# Mutations at the interface between a minibinder and CopC

An arginine projects from a loop of the copper resistance protein CopC, from a Gemmatimonadaceae bacterium, and meets both helices of an 80-residue minibinder. Around it lie further basic side chains and a nonpolar patch on the target's strands. All structures and binding outcomes described here come from computation, not measurement.

Target sequence: MRRRLLTRLAGVTLLASLPVVTFAAARHLKLIRSEPLANAHLTASPTTVKLWFTQRPELTVTSIKVKSGTGTTAVERALAPLARAAAANSPITAPVGAALAPGHYEVVWRTMARDGHVLNGVIPFDVGAAH

Starting binder sequence: NNQFGEMSLEELMEEFQEAMEELQDLMILYMIIMQDLQSGDGSESQQEQLEEQLEEVEEAMEENLQEMMMIYMMIMMMLQ

In silico complex, binder last:
């Protein structure tokens, strides 16, 4: 009796101690890297915004803006045209257009994953005075 | 249920290929960030951001590999 019970308990304990491989985690869209970097203190206006994602979201569902000011005085500049660089790891790029005057700015971005989930984010940065 | 349970074999193979291409992109990005970090030239704040980027890439690669293993298992089940 005790030997059979111990053998069964040892078997169950061994099975319970095996690592469980879960497939619940799905690939998800996330921003990994940006130019400008978050909280960057630039000495000159950037000419291009670049966003690196974990996946390749469609350009047609993506928007990038540069915002200055806050509240009712906020001014936004939509950046166009969006492109995907041909280089490996394929960032989404957008030209800034007219140079940004010294001040505080935010890159405001929005995109959509293939499953229809909308993502958005804000990347703060500063442009310093030219000397 | 995971989203792959209703897919055809062709759709599963396409998803596997896409996941593979994304993994390749992430591996290249990992190497670029590692090179920047190993140079040691940035500020402490810049070094912290590079380390965070590496953690995010590692997490994304792990998620990608887990999903690829699941897709592979489903393909194998459909082929028997």
């Amino acid at each position: 009796m005790r030997r059979r019970l111990l053998t069964r308990l040892a078997g169950v304990t061994l099975l319970a101690s095996l690592p469980v491989v879960t497939f619940a985690a799905a690939r998800h869209l996330k921003l990994i890297r940006s130019e400008p970097l978050a909280n960057a203190h630039l000495t000159a206006s950037p000419t291009t915004v670049k966003l690196w994602f974990t996946q390749r979201p469609e350009l047609t569902v993506t928007s990038i803006k540069v915002k200055s000011g806050t509240g009712t005085t906020a001014v936004e500049r939509a950046l166009a045209p969006l492109a995907r660089a041909a280089a490996a790891n394929s960032p989404i790029t957008a030209p800034v257009g007219a140079a940004l005057a010294p001040g505080h700015y935010e890159v405001v971005w929005r995109t959509m994953a293939r499953d229809g989930h909308v993502l958005n984010g804000v990347i703060p940065f500063d442009v310093g005075a030219a000397h | 249920n995971n989203q792959f349970g209703e897919m055809s074999l062709e759709e599963l193979m396409e998803e596997f290929q896409e996941a593979m291409e994304e993994l390749q992109d992430l591996m290249i990005l990992y190497m670029i960030i590692m090179q920047d970090l190993q140079s040691g030239d940035g500020s402490e704040s810049q070094q912290e951001q590079l380390e965070e980027q590496l953690e995010e890439v590692e997490e994304a690669m792990e998620e990608n590999l887990q999903e690829m293993m699941m897709i592979y298992m489903m393909i194998m089940m459909m082929l028997q």

That arginine is Arg27, which initially forms salt bridges with binder Glu15, Glu22 and Glu67. Other acidic binder residues pair with target Lys30, Arg33, Arg56 and Arg114, while binder Leu29 rests against target Ile32 and Trp52. Each round mutates the best design so far and is compared with it. Mutations come in groups, so their individual roles can only be inferred.

## Around the target's Arg27 and Leu37

In round 1, N2L+F4Y+L50F is predicted to be highly advantageous. Binder Leu50 only grazes target Arg33, whereas Phe50 lies against target Leu37, as binder Gln46 now does too. In the binder's N-terminal loop, Tyr4 gains a hydrogen bond to target Arg27, and position 2 has no steady contact before or after. The broader nonpolar face at 50 and the hydroxyl at 4 may both contribute. All three mutations are carried forward.

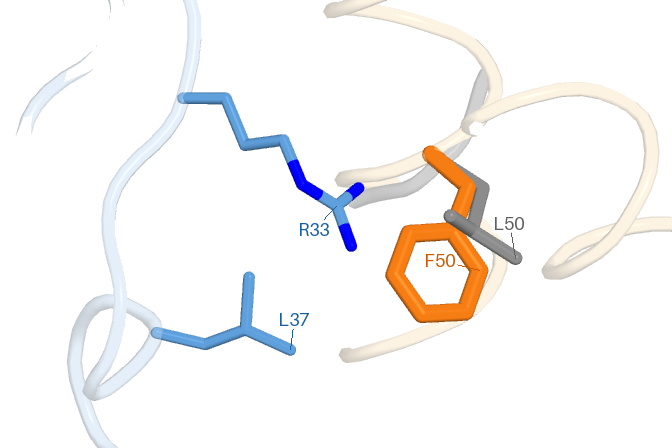
L50F is shown near target Arg33 and Leu37, with the old side chain gray, the new one orange and target residues blue. Here and below, any dashes link polar atoms that lie close in one sampled model; only those that persist from model to model count as bonds in the text.

Round 2 tries I32L+Q53R+E67R, and predicted binding is much weaker. The variant cannot be placed reliably. Beforehand, binder Gln53 hydrogen-bonds to target Arg33 and binder Glu67 pairs with target Arg27, so the new arginines probably face like charges. Binder position 32 has little contact to lose.

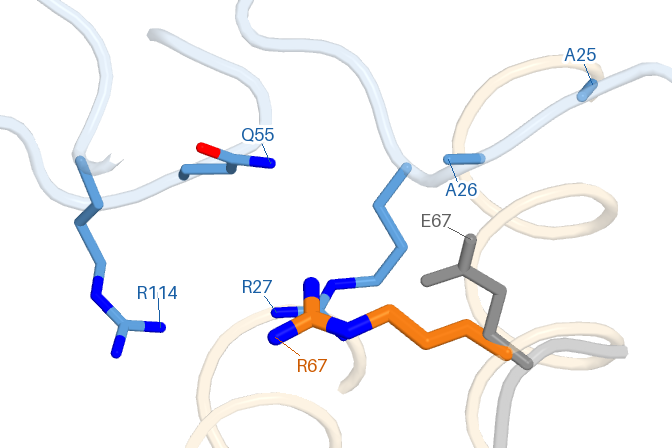
E67R is laid onto the earlier pose beside target Ala26 and Arg27.

E22P+E56D, in round 3, is predicted to be tolerated, with no clear change, and is not kept. Binder Pro22 gives up the salt bridge to target Arg27, while binder Asp56 forms one with target Lys30, which the glutamate only brushes in the best design so far. Gain and loss may cancel, although proline also tends to strain a helix.

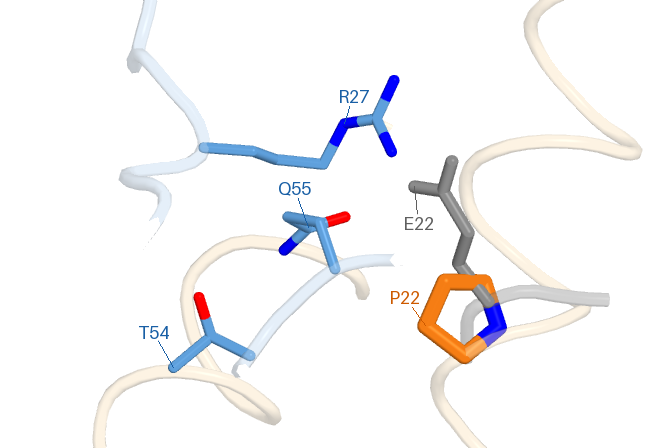
E22P is shown with target Arg27, Thr54 and Gln55.

## The target's Arg33 and the Asn89 loop

Round 4 introduces D36H+Q66S, which is expected to hurt badly. Binder His36 replaces a salt bridge to target Arg33 with a hydrogen bond, and binder Ser66 loses the glutamine's contact with target Thr22. Either the missing charge or the shorter reach could be responsible.

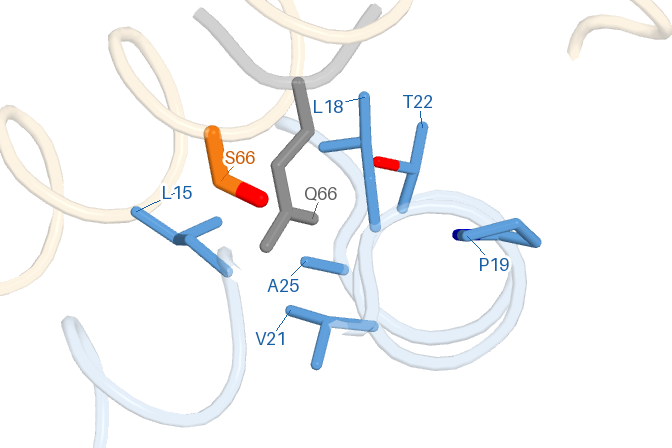
Q66S is shown near target Thr22 and Ala25.

In round 5, I28V+I33L+I71Q is predicted to be very damaging. Binder Val28 keeps contact with target Asn89 but loses Ala88, while binder positions 33 and 71 keep much the same contacts. Elsewhere, binder Glu21 loses its salt bridge to target Arg56, and binder Gln53 its hydrogen bond to target Arg33. The local changes alone hardly explain so large an effect.

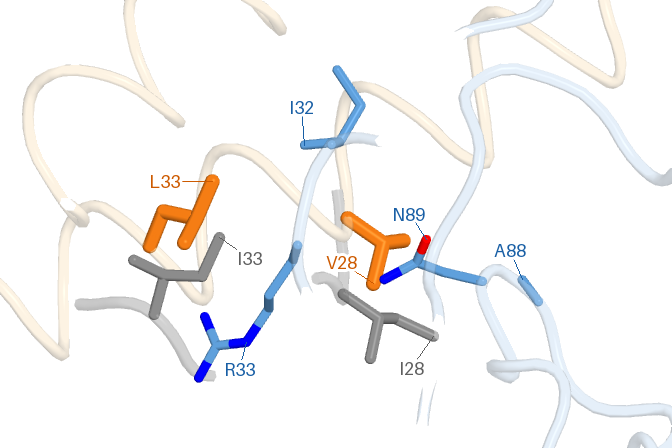
I28V+I33L is shown with target Arg33, Ala88 and Asn89.

Predicted binding is far weaker with E15K+D25F+Q49M in round 6, and no dependable pose emerges. The mutations remove binder Glu15, which pairs with target Arg27 and Arg114, and binder Asp25, which pairs with target Arg56. Methionine is also a poor substitute for binder Gln49 in hydrogen-bonding to the backbone of target Ala38.

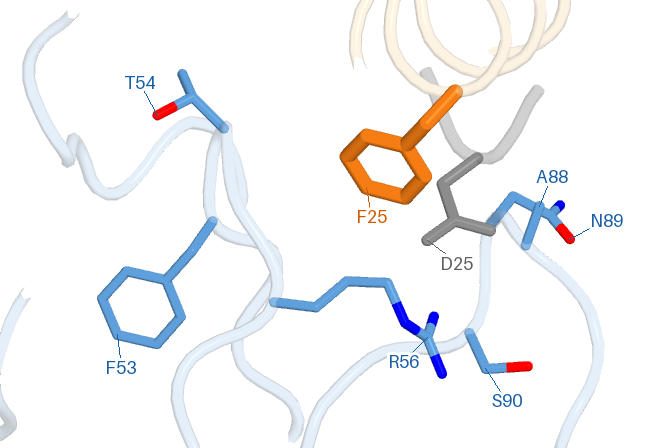
D25F is shown among target Arg56, Ala88, Asn89 and Ser90.

## The target from His28 to Arg33

Round 7, E22Q+E56F+E63H, is expected to hurt severely, and leaves the binding geometry uncertain. The replaced glutamates face target Arg27, Lys30 and His28, respectively. Removing so much negative charge plausibly spoils the match to this basic surface.

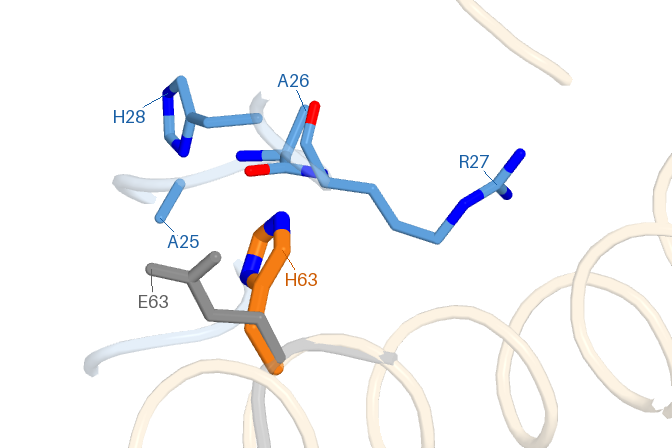
E63H is laid onto the earlier pose near target Arg27 and His28.

For Q53L+E56Y+M70Q in round 8, predicted binding is much weaker, with no trustworthy placement. Leucine cannot reproduce the hydrogen bond from binder Gln53 to target Arg33, and tyrosine removes an acid near target Lys30. Binder Met70, which lies against target Thr22, becomes polar.

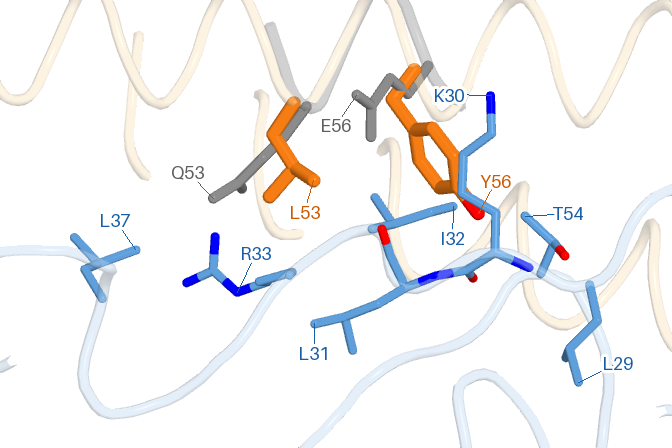
Q53L+E56Y is overlaid on the earlier pose with target Lys30, Ile32 and Arg33.

L29W+F50E is predicted to be strongly damaging in round 9. Binder Trp29 keeps the leucine's contacts with target Ile32 and Trp52 and reaches Arg33 and Asn89 as well. However, the pose shifts, binder Ala60 leaves target Thr54, and binder Glu50 loses the phenylalanine's contact with target Leu37. The indole may be too bulky here, and a carboxylate is a poor partner for leucine.

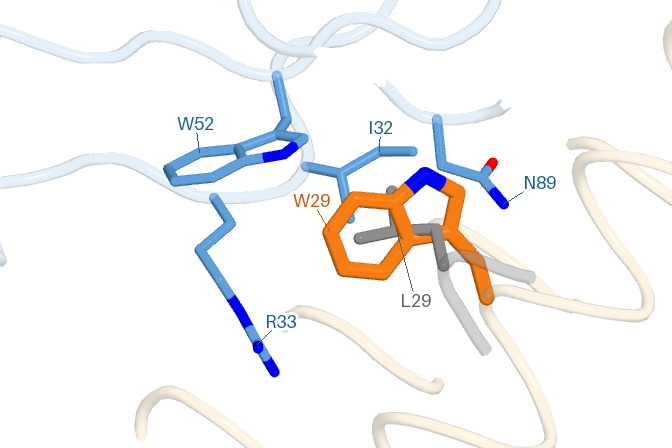
L29W is shown against target Ile32, Arg33, Trp52 and Asn89.

Round 10 tests A19I+D36N+E56W, which is expected to hurt greatly. No reliable complex is obtained. Binder Asn36 lacks the charge that pairs with target Arg33, and the larger side chains at binder positions 19 and 56 may crowd target Arg27 and Lys30.

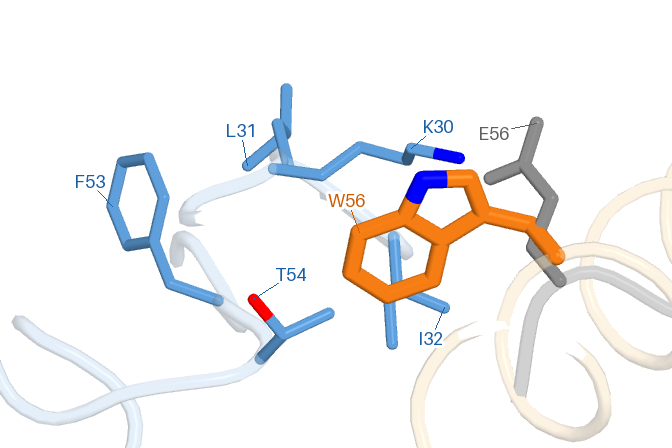
E56W is laid onto the earlier pose beside target Lys30, Leu31 and Ile32.

In round 11, I32Y+Q53I+N64W gives far weaker predicted binding and an unresolved pose. Isoleucine removes the amide with which binder Gln53 bonds to target Arg33. The new rings may also be hard to accommodate, at binder position 32 near target Asn89 and at binder position 64 beside target Arg27.

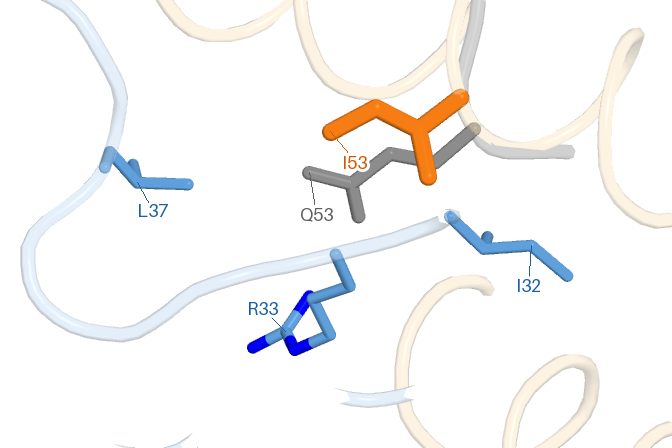
Q53I is overlaid on the earlier pose with target Ile32, Arg33 and Leu37.

## Binder helix 1 and the target's loops

E15W+D25L, in round 12, is predicted to be very damaging. Binder Trp15 merely skims target Arg114, where the glutamate pairs with both Arg114 and Arg27. Binder Leu25 fits against target Arg56, Ala88, Asn89 and Ser90, but lacks the aspartate's salt bridge and hydrogen bond. Nonpolar contact apparently does not make up for the lost charge pairs.

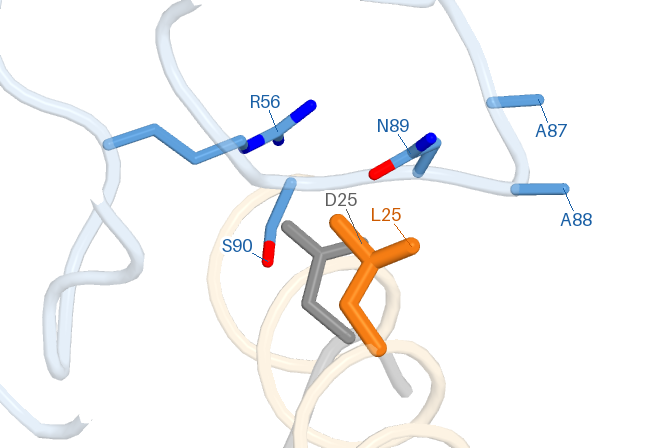
D25L is shown with target Arg56, Ala88, Asn89 and Ser90.

Round 13 brings E18T+E22D, and predicted binding is stronger. Binder Asp22 retains the salt bridge to target Arg27 and the contact with Gln55. Binder Thr18 gives up a salt bridge to target Arg114, and binder Glu15 loses its own to target Arg27. The contacts do not explain the gain, though a shorter acid may sacrifice less flexibility on binding. Both mutations are kept.

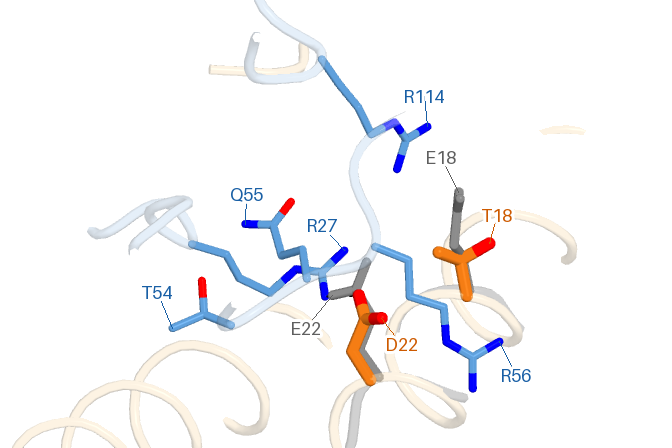
E18T+E22D is shown near target Arg27, Gln55 and Arg114.

In round 14, A19R+D22S+E63W is expected to hurt a great deal. Binder Ser22 loses the salt bridge to target Arg27, and binder Arg19 finds no steady partner. Binder Trp63 trades hydrogen bonds with target His28 for contact with Phe23, Arg27 and Gln55. The pose moves and binder Glu67 releases the backbone of target Arg27, suggesting a wider disruption along this loop.

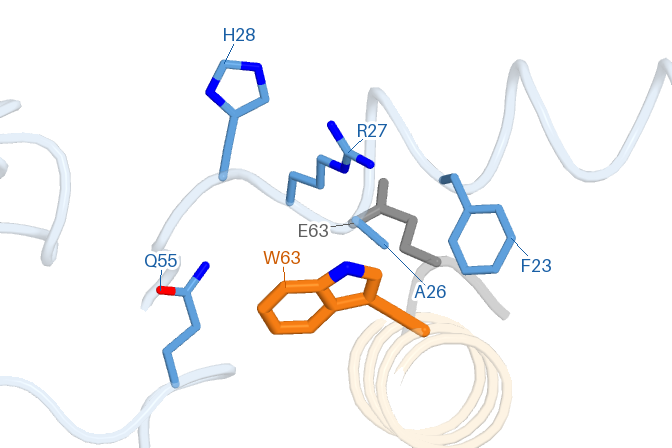
E63W is shown with target Phe23, Arg27, His28 and Gln55.

I28A+I32E is predicted to be advantageous in round 15. Despite its small size, binder Ala28 still sits against target Ala88 and Asn89. Binder Glu32 hydrogen-bonds to target Asn89, which the isoleucine scarcely reaches, and binder Asp25 gains a hydrogen bond to target Ser90. A polar partner may suit this loop better. Both mutations join the best design so far.

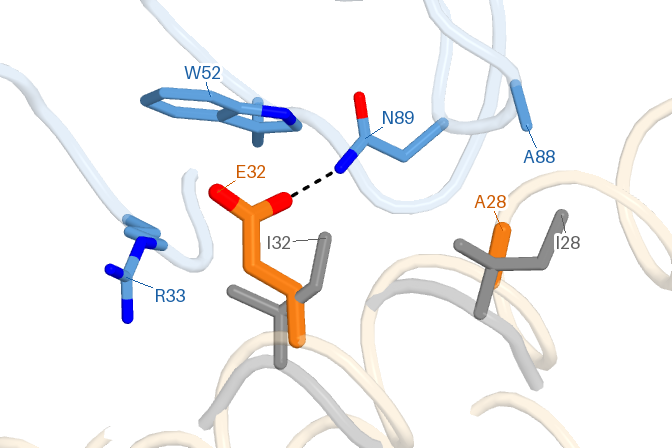
I28A+I32E is shown beside target Arg33, Ala88 and Asn89.

## The middle of binder helix 2

With D22E+Q53I in round 16, predicted binding is weaker. Binder Glu22 keeps the salt bridge to target Arg27 and adds links to Arg114 and the Arg56 backbone. Binder Ile53 still touches target Arg33, but loses the hydrogen bond to it and the contact with target Ile32. Those losses may outweigh the gains, or aspartate may simply fit binder position 22 better.

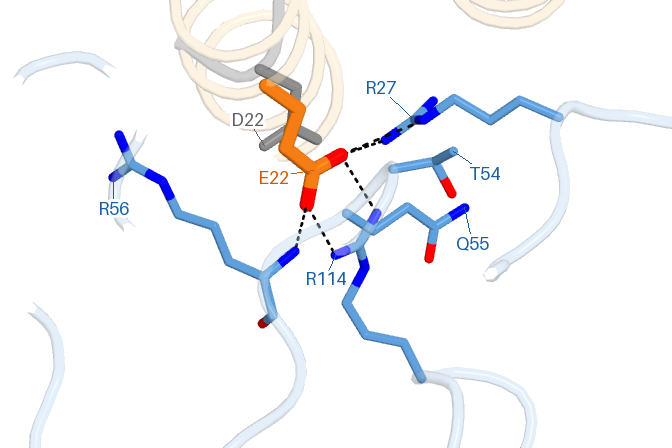
D22E is shown near target Arg27, Arg56 and Arg114, with the old binder laid onto the new pose.

Round 17, Q53V+E56K, is predicted to be severely damaging. Binder Val53 cannot hydrogen-bond to target Arg33, which also loses its salt bridge with binder Asp36. Binder Lys56 leans on target Ile32, where the glutamate instead pairs with target Lys30. Repulsion between the lysines may add to the cost.

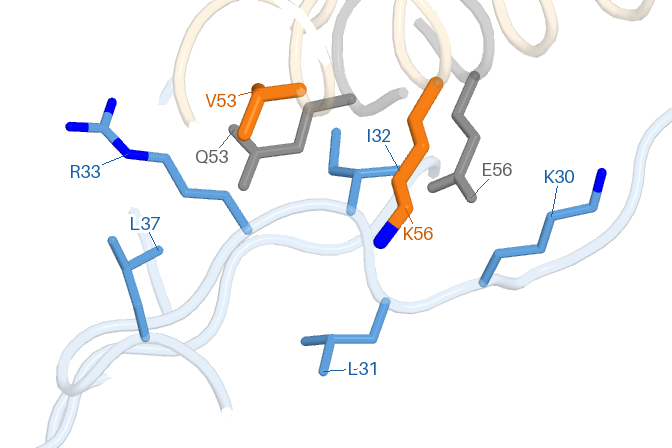
Q53V+E56K is shown with target Lys30, Ile32 and Arg33.

In round 18, A19E+E63A is expected to hurt. Binder Ala63 loses the hydrogen bond to target His28 and the contact with Arg27, while binder Glu19 only brushes target Arg114. The pose shifts, and binder Asp22 loses its salt bridge to target Arg27. Net charge is unchanged, which suggests that the placement of an acid matters.

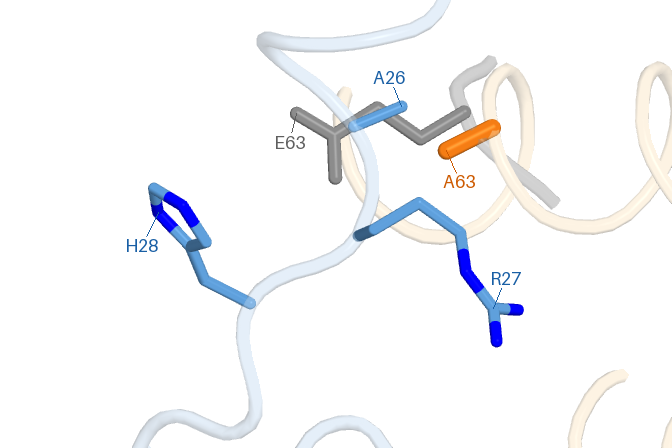
E63A is shown near target Ala26, Arg27 and His28.

## The whole interface

The best design overall comes from round 15 and carries N2L+F4Y+E18T+E22D+I28A+I32E+L50F. Its interface is modelled with confidence, and its predicted binding is much stronger than that of the starting design.

Final binder sequence: NLQYGEMSLEELMEEFQTAMEDLQDLMALYMEIMQDLQSGDGSESQQEQFEEQLEEVEEAMEENLQEMMMIYMMIMMMLQ

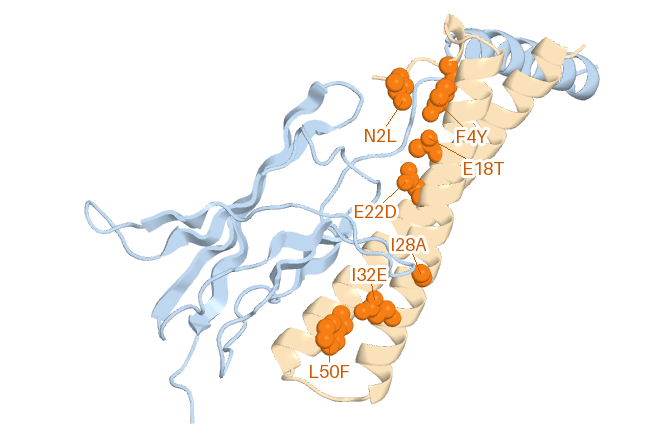
The final complex is shown with the target pale blue, the binder pale orange and the side chains that differ from the start as orange spheres.

The predictions favor acids placed directly opposite the target's basic residues. Binder Asp22 and Glu67 meet target Arg27, and binder Glu21 and Asp25 meet target Arg56. Binder Glu15, Asp36 and Glu56 pair with target Arg114, Arg33 and Lys30, respectively. Hydrogen-bonding side chains are favored at binder positions 32, 53 and 63, facing target Asn89, Arg33 and His28. Every variant that replaces binder Gln53 or Glu63 fares worse, though always alongside other mutations.

The favored nonpolar contacts are binder Leu29 and Val57 over target Ile32, binder Phe50 on target Leu37, and a small binder Ala28 against target Ala88. Binder Tyr4, Met70 and Met74 lie along the target loop that carries Phe23 and Ala25.

The predictions disfavor combinations that bring positive charge to this face or replace its acids with bulky hydrophobic residues. Yet not every salt bridge is needed: binder Glu18 is replaced in an improved design, and a variant lacking the acid at binder position 22 is tolerated. Well-placed polar partners around a modest nonpolar patch appear to serve better than extra bulk.